# Mutating a minibinder against a JAB domain-containing protein

A tryptophan marks the binding site on this JAB domain-containing protein from Planctomycetota, lying on a helix among small nonpolar residues, with charged side chains nearby. All structures and outcomes here are computed, and none comes from an assay.

Target sequence: MSDSSTEHDAARPSGDQREWCWVLVGSRRGRVWYMRRLRRSVGRATNVEFDGLSVLEREERRGDVVGFFHTHPSSPAAPSQRDVDTMRAWVSAFGKPLLCVIEGVDGLAGYRFDDDRSKGVRLPLVEKFPRGVVIGVEDDAR

Starting binder, 75 residues: MTVEEEKKRVQAEAIRIARDPGATDEEKEAIAEKMADLIDPPDEVKDDPELEEEFRKVMRKKIRKLLGFGLFSFR

In silico complex, binder last:
């Protein structure tokens, strides 16, 4: 079923037990990350696949991929080992830090991955403003 | 076959190879090359065969890194 994959940046329906994923595009200005979701993909209860070629194309043309957003419909907003492995690979491929934003049963959380050894550093998420925009602010230290 | 259909077919093949513990380095390199050929390059690259060749080499290396566990999925 691909009807969900052709829709724009619509929010996940309440009670959906499938994982959803988007690419995050935006910019980093100092310690502040601005991002919005694009290219929704709908997966299964425990995983979601996305169109990686389109993400590579976007980055090569615009340089504005800042990360990925996905949902954990039955678990907390913390990256699984597979999420960590995926993020490390993409950080290595792009040669820049990327964000992993997760919506879990306990809310929304962001994690910054800096290199191919990162486990994900918590990124405080300040506000969604405007709808579909997420703002993350890094801690003052370093 | 359309370009979109070819992209889907090649990405499905890449995922199959990435998940196959018996896949050889040669198979992984070959599929990475196919995927790199499907990326639409920036305009300034298209006008110069040497730049396009280097672009494809860089993309093949990036895709080779992504053919591992986390190519195109989250959990």
């Amino acid at each position: 079923m691909s009807d969900s994959s052709t829709e724009h940046d619509a929010a996940r329906p309440s009670g959906d037990q499938r994982e959803w994923c988007w690419v995050l595009v935006g910019s980093r200005r100092g310690r502040v990350w601005y991002m919005r979701r694009l290219r929704r993909s709908v997966g299964r209860a425990t995983n979601v696949e996305f169109d990686g070629l389109s993400v590579l194309e976007r980055e090569e043309r615009r340089g504005d991929v800042v990360g990925f957003f996905h949902t954990h419909p039955s678990s907390p907003a913390a990256p699984s080992q597979r999420d960590v492995d995926t993020m490390r690979a993409w950080v290595s491929a792009f040669g820049k830090p990327l964000l992993c934003v997760i919506e879990g049963v306990d809310g929304l959380a962001g994690y910054r991955f800096d290199d191919d050894r990162s486990k994900g550093v918590r990124l405080p998420l300040v506000e969604k403003f405007p709808r579909g925009v997420v703002i993350g602010v890094e801690d003052d230290a370093r | 076959m359309t370009v979109e259909e070819e992209k889907k077919r090649v990405q499905a093949e890449a995922i199959r190879i990435a998940r196959d513990p018996g896949a050889t380095d040669e198979e992984k390199e070959a599929i990475a090359e196919k995927m790199a050929d499907l990326i639409d390059p920036p305009d300034e690259v298209k006008d110069d065969p040497e730049l396009e060749e280097e672009f494809r080499k860089v993309m093949r290396k990036k895709i080779r890194k992504l053919l591992g566990f986390g190519l195109f999925s989250f959990r």

The binder's third helix rests against that tryptophan, target W90, and its first helix meets target D51, L53 and E57. Its tail places F74 among target C21, F68, H70 and M87. Each round mutates the incumbent, the best binder so far, and mutations carry forward only when the variant replaces it.

## Round 1: K to E at position 62

Mutating K to E at position 62 is predicted to leave the binder holding the target far less tightly. The lysine forms a salt bridge with target E60 and lies against A93. The glutamate instead hydrogen-bonds to target T86 in a different pose, plausibly because E60 repels it.

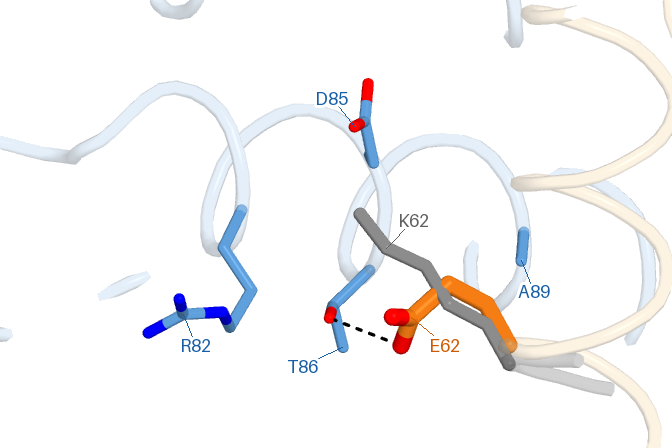
K to E at position 62 near target R82, D85, T86 and A89, with the old binder laid onto the new pose (old side chain gray, new orange, target blue). Dashes in these pictures mark polar contacts in a single prediction; a bond that most other predictions lack is treated as absent in the text.

## Round 2: Q to D at position 11

If tested, Q to D at position 11 should come out about level with the incumbent. The glutamine hydrogen-bonds to target D51 and the backbone of G52 and L53. Aspartate keeps the backbone bond and packing at target L53, which may compensate for bringing a like charge close to D51.

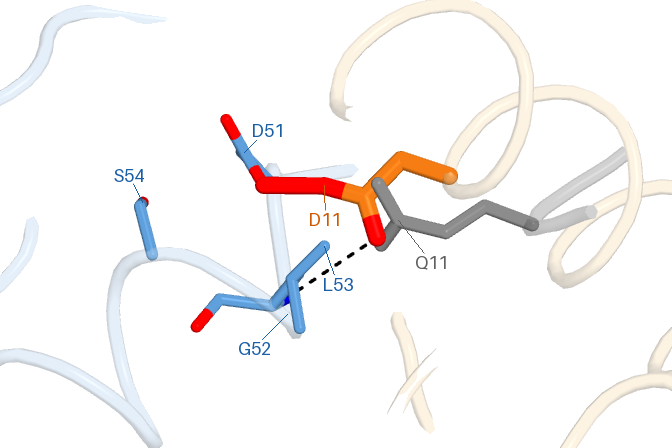
Q to D at position 11, with target D51, G52, L53 and S54.

## Round 3: L to I at position 66

The prediction for L to I at position 66 is essentially unaltered binding. Leucine touches target L56, A89, W90 and A93, whereas isoleucine retains only W90 and A93. A nonpolar side chain of the same size appears sufficient for this hydrophobic patch.

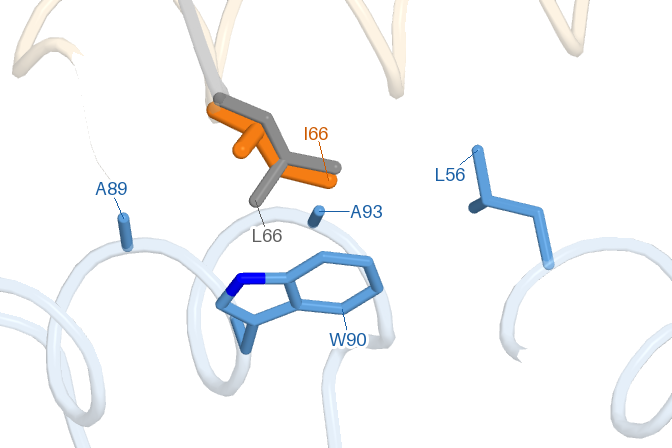
L to I at position 66, with target L56, A89, W90 and A93.

## Round 4: D to R at position 40, F to W at position 69

With D to R at position 40 and F to W at position 69, the binder is expected to bind about as tightly. Arginine replaces a salt bridge to target R61 with a like-charge pairing, but keeps the backbone hydrogen bond to E57. Tryptophan loses the phenylalanine's contact with target R82. Neither lost interaction seems essential, although the mutations could mask each other.

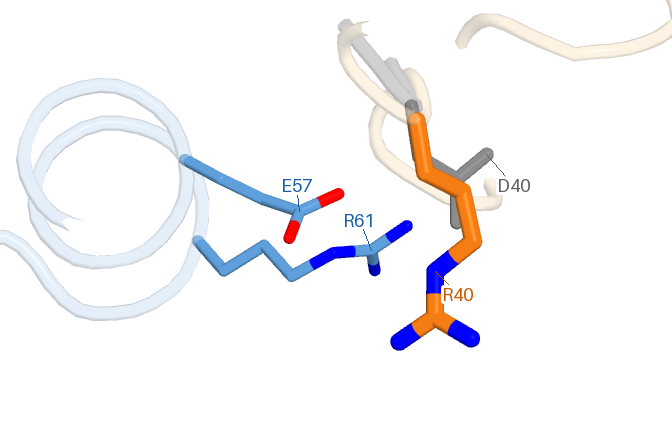
D to R at position 40, with target E57 and R61.

## Round 5: K to I at position 62, L to V at position 71

In a test, K to I at position 62 with L to V at position 71 should fall far behind the incumbent. No reliable pose emerges. Isoleucine cannot pair with target E60, while binder L71 bonds to target W90 through its backbone, which valine also has. The lysine's loss is the likelier cause, but is not isolated.

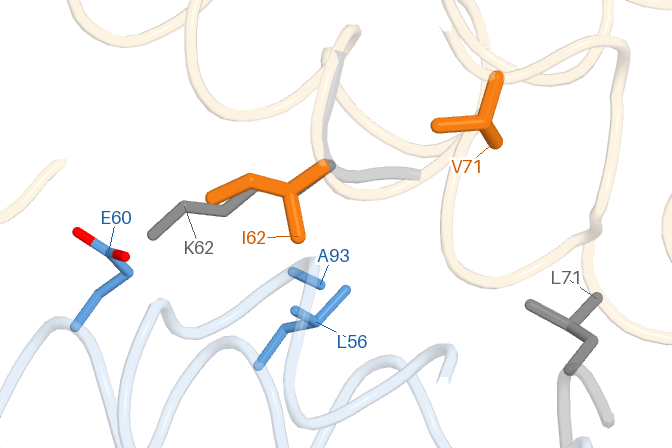
K to I at position 62 and L to V at position 71, laid onto the earlier pose, with target L56, E60 and A93.

## Round 6: L to Q at position 66

Modelling of L to Q at position 66 gives severely impaired binding. The complex has no dependable arrangement. Burying a polar amide where leucine covers target L56 and W90 is presumably costly, a problem isoleucine avoids.

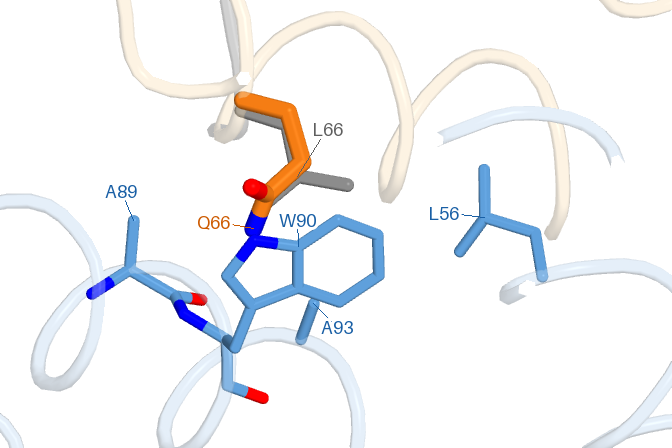
L to Q at position 66, with target L56, A89, W90 and A93.

## Round 7: D to E at position 40, K to N at position 62

Combining D to E at position 40 with K to N at position 62 is predicted to weaken binding greatly. The binder cannot be placed with confidence. Glutamate preserves the negative charge facing target R61, whereas asparagine is short and neutral. Suspicion falls on the missing salt bridge to target E60, though either mutation could contribute.

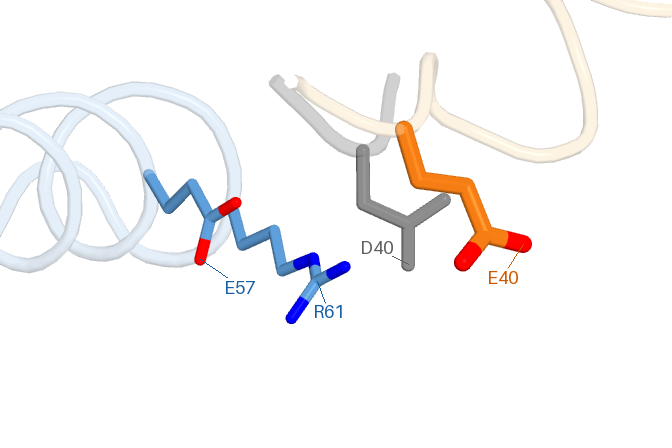
D to E at position 40, laid onto the earlier pose, with target E57 and R61.

## Round 8: Q to A at position 11

If assayed, Q to A at position 11 should trail the incumbent. Alanine makes no lasting contact, giving up the glutamine's hydrogen bonds to target D51, G52 and L53. Since aspartate is tolerated, the position seems to need a side chain that reaches this segment.

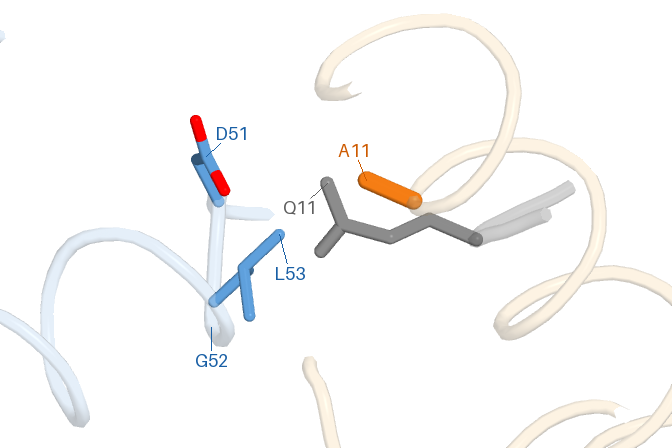
Q to A at position 11, with target D51, G52 and L53.

## Round 9: K to L at position 62, R to H at position 75

The computed result for K to L at position 62 with R to H at position 75 is much poorer binding. No settled pose is found. Leucine removes the charge facing target E60, and histidine replaces an arginine that lies against target R82 and bonds through its backbone to H72 and D83. The two effects cannot be separated.

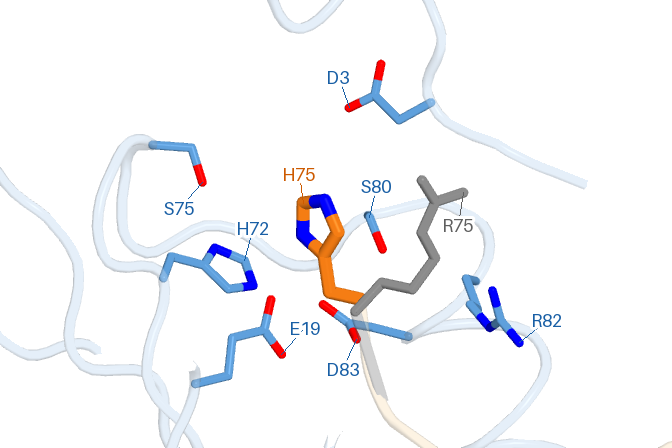
R to H at position 75, with target residues including H72, S80, R82 and D83.

## Round 10: K to R at position 7

Mutating K to R at position 7 is expected to tighten binding. Both side chains lie against target L53 and form a salt bridge with E57, so the contacts do not explain the gain. Arginine's broader charged group may suit this acidic edge better. The variant becomes the incumbent.

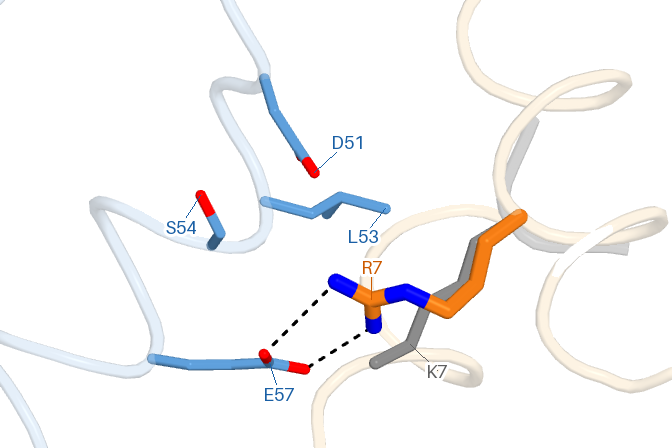
K to R at position 7, with target D51, L53, S54 and E57.

## Round 11: L to P at position 66

If tested, L to P at position 66 should finish far behind the incumbent. It yields no trustworthy pose. Proline lacks both leucine's reach toward target W90 and a backbone amide hydrogen, so it may disrupt the packing and the binder's third helix together.

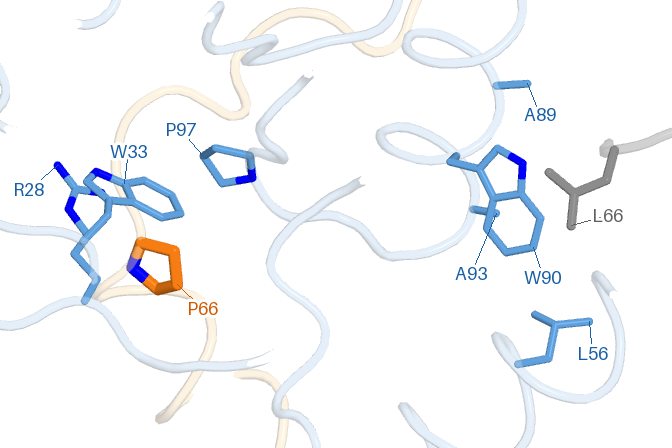
L to P at position 66, laid onto the earlier pose, with target residues including L56, A89, W90 and A93.

## Round 12: F to E at position 72

The prediction for F to E at position 72 is improved binding. Phenylalanine touches target W90 and pairs backbone to backbone with F50; glutamate trades these contacts for a salt bridge with target R82. Binder L71 and S73 lose hydrogen bonds, while binder F69 gains contact with target D85. The new charge pair plausibly outweighs the losses, and this variant is the new incumbent.

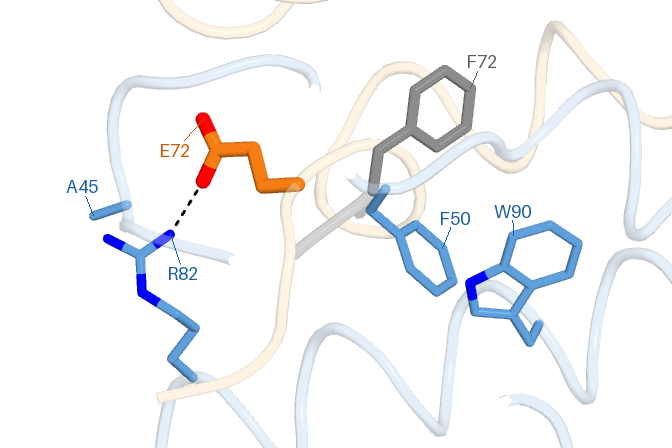
F to E at position 72, with target A45, F50, R82 and W90.

## Round 13: M to N at position 59

Mutating M to N at position 59 is expected to leave the binder much more loosely bound. Methionine rests against target E60, and with asparagine the pose becomes uncertain. That contact hardly explains so large a loss; the short, polar replacement may also destabilize the third helix.

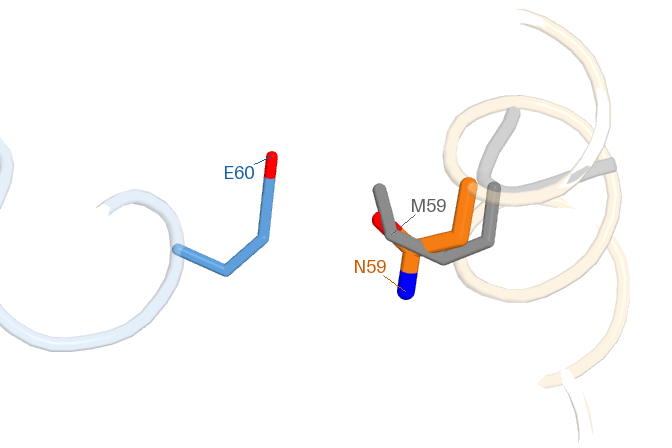
M to N at position 59, laid onto the earlier pose, with target E60.

## Round 14: R to E at position 19

In a test, R to E at position 19 should roughly match the incumbent. The arginine sits near the like charge of target R82. Glutamate removes that pairing but finds no steady partner, which suggests a peripheral position.

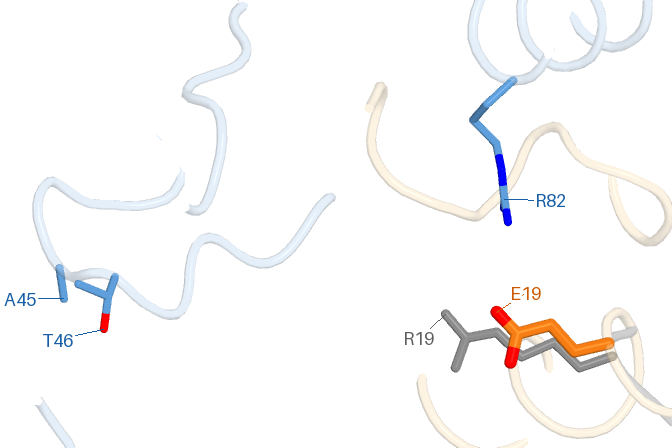
R to E at position 19, with target A45, T46 and R82.

## Round 15: K to R at position 62

Modelling of K to R at position 62 gives impaired binding. Arginine keeps the salt bridge to target E60 and the packing on L56 and A93, adding contact with F94 and a hydrogen bond to the A93 backbone. These contacts do not account for the decline. Charge alone appears insufficient, and lysine's slimmer tip may fit better.

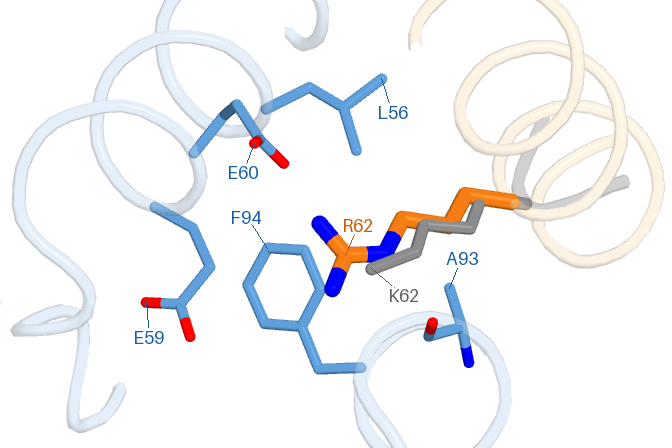
K to R at position 62, with target L56, E59, E60, A93 and F94.

## Round 16: D to G at position 47, K to R at position 62

With D to G at position 47 and K to R at position 62, the binder is predicted to bind less tightly. Position 47 has no steady target contact before or after, and the arginine again pairs with target E60. The result resembles that of arginine alone, so glycine offers no evident rescue.

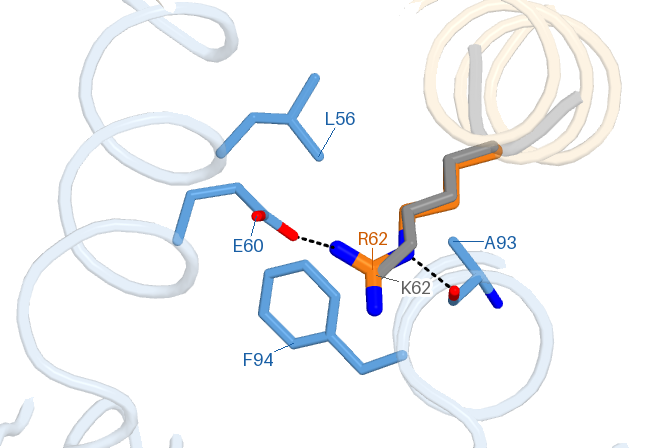
K to R at position 62, with target L56, E60, A93 and F94.

## Round 17: R to L at position 75

If assayed, R to L at position 75 should come out behind the incumbent. Arginine touches target E19 and R82, with backbone bonds to H72, S80 and D83. Leucine moves to target F68, H70, D83, T86 and M87, the pocket where binder F74 sits in the starting design, and binder E72 loses its salt bridge to target R82. The hydrophobic end seems to draw the tail out of its preferred arrangement.

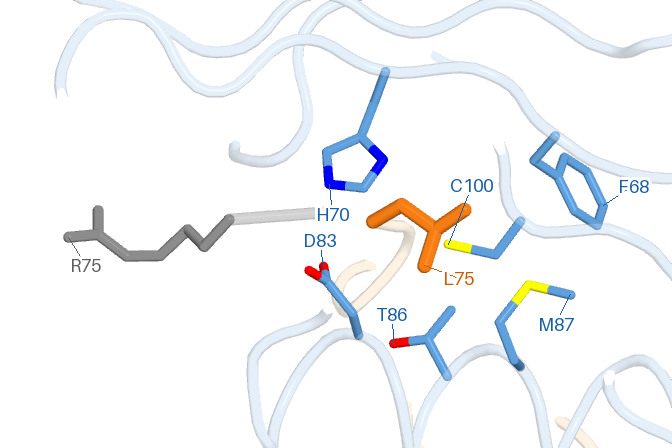
R to L at position 75, with the old binder laid onto the new pose, and target F68, H70, D83, T86, M87 and C100.

## Round 18: Q to Y at position 11, K to L at position 65

The computed result for Q to Y at position 11 with K to L at position 65 is stronger binding. Tyrosine lies across target D51, G52 and L53, keeping the hydrogen bond to the G52 backbone. Leucine retains the lysine's packing on target S92 and A93 without its hydrogen bond, and binder I63 gains contact with target L53. Broader nonpolar packing may explain the gain, though neither mutation can be credited alone. Both are kept.

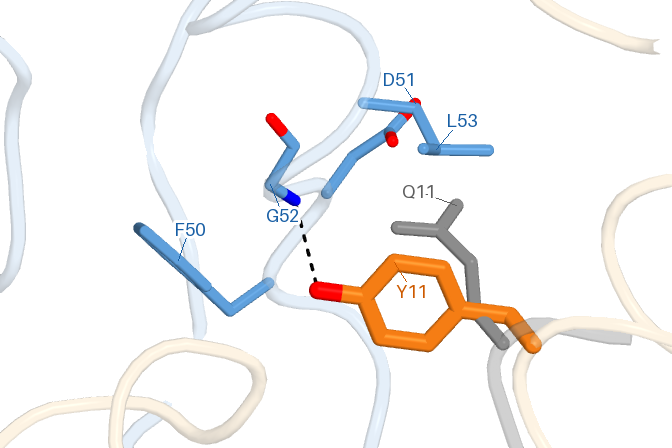
Q to Y at position 11, with target F50, D51, G52 and L53.

## The final design

The best design carries K to R at position 7, Q to Y at position 11, K to L at position 65 and F to E at position 72. It is predicted to bind far better than the start, with a confidently modelled interface.

Final binder: MTVEEERKRVYAEAIRIARDPGATDEEKEAIAEKMADLIDPPDEVKDDPELEEEFRKVMRKKIRLLLGFGLESFR

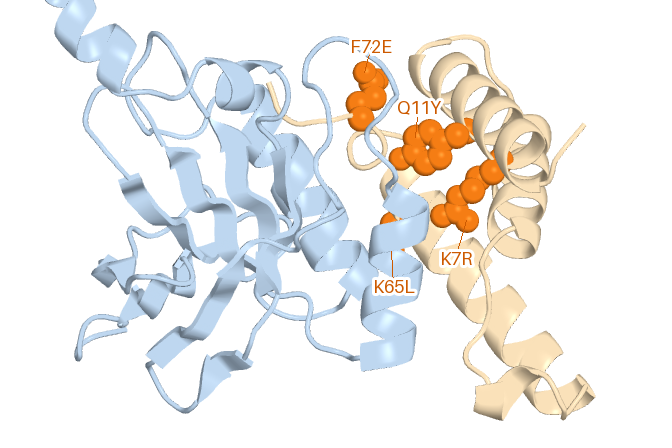
The final complex, with the target pale blue, the binder pale orange and the mutated side chains as orange spheres.

## What the target wants from a binder

The predictions favor a nonpolar center bordered by complementary charges. Binder position 66 needs leucine or isoleucine against target W90 and A93, and position 59 favors methionine over asparagine. Position 11 needs enough reach to meet target D51 to L53, with tyrosine doing best when accompanied by leucine at 65. Binder F74 fills the pocket at target F68, H70 and M87, although no round tests its replacement.

At the border, the favored binder residues are lysine at 62 for target E60, arginine at 7 for target D51 and E57, and glutamate at 72 for target R82. Binder positions 19, 40 and 69 appear more permissive. The predictions argue against replacing binder K62, even with arginine, and against glutamine or proline at 66, asparagine at 59, alanine at 11 and leucine at 75.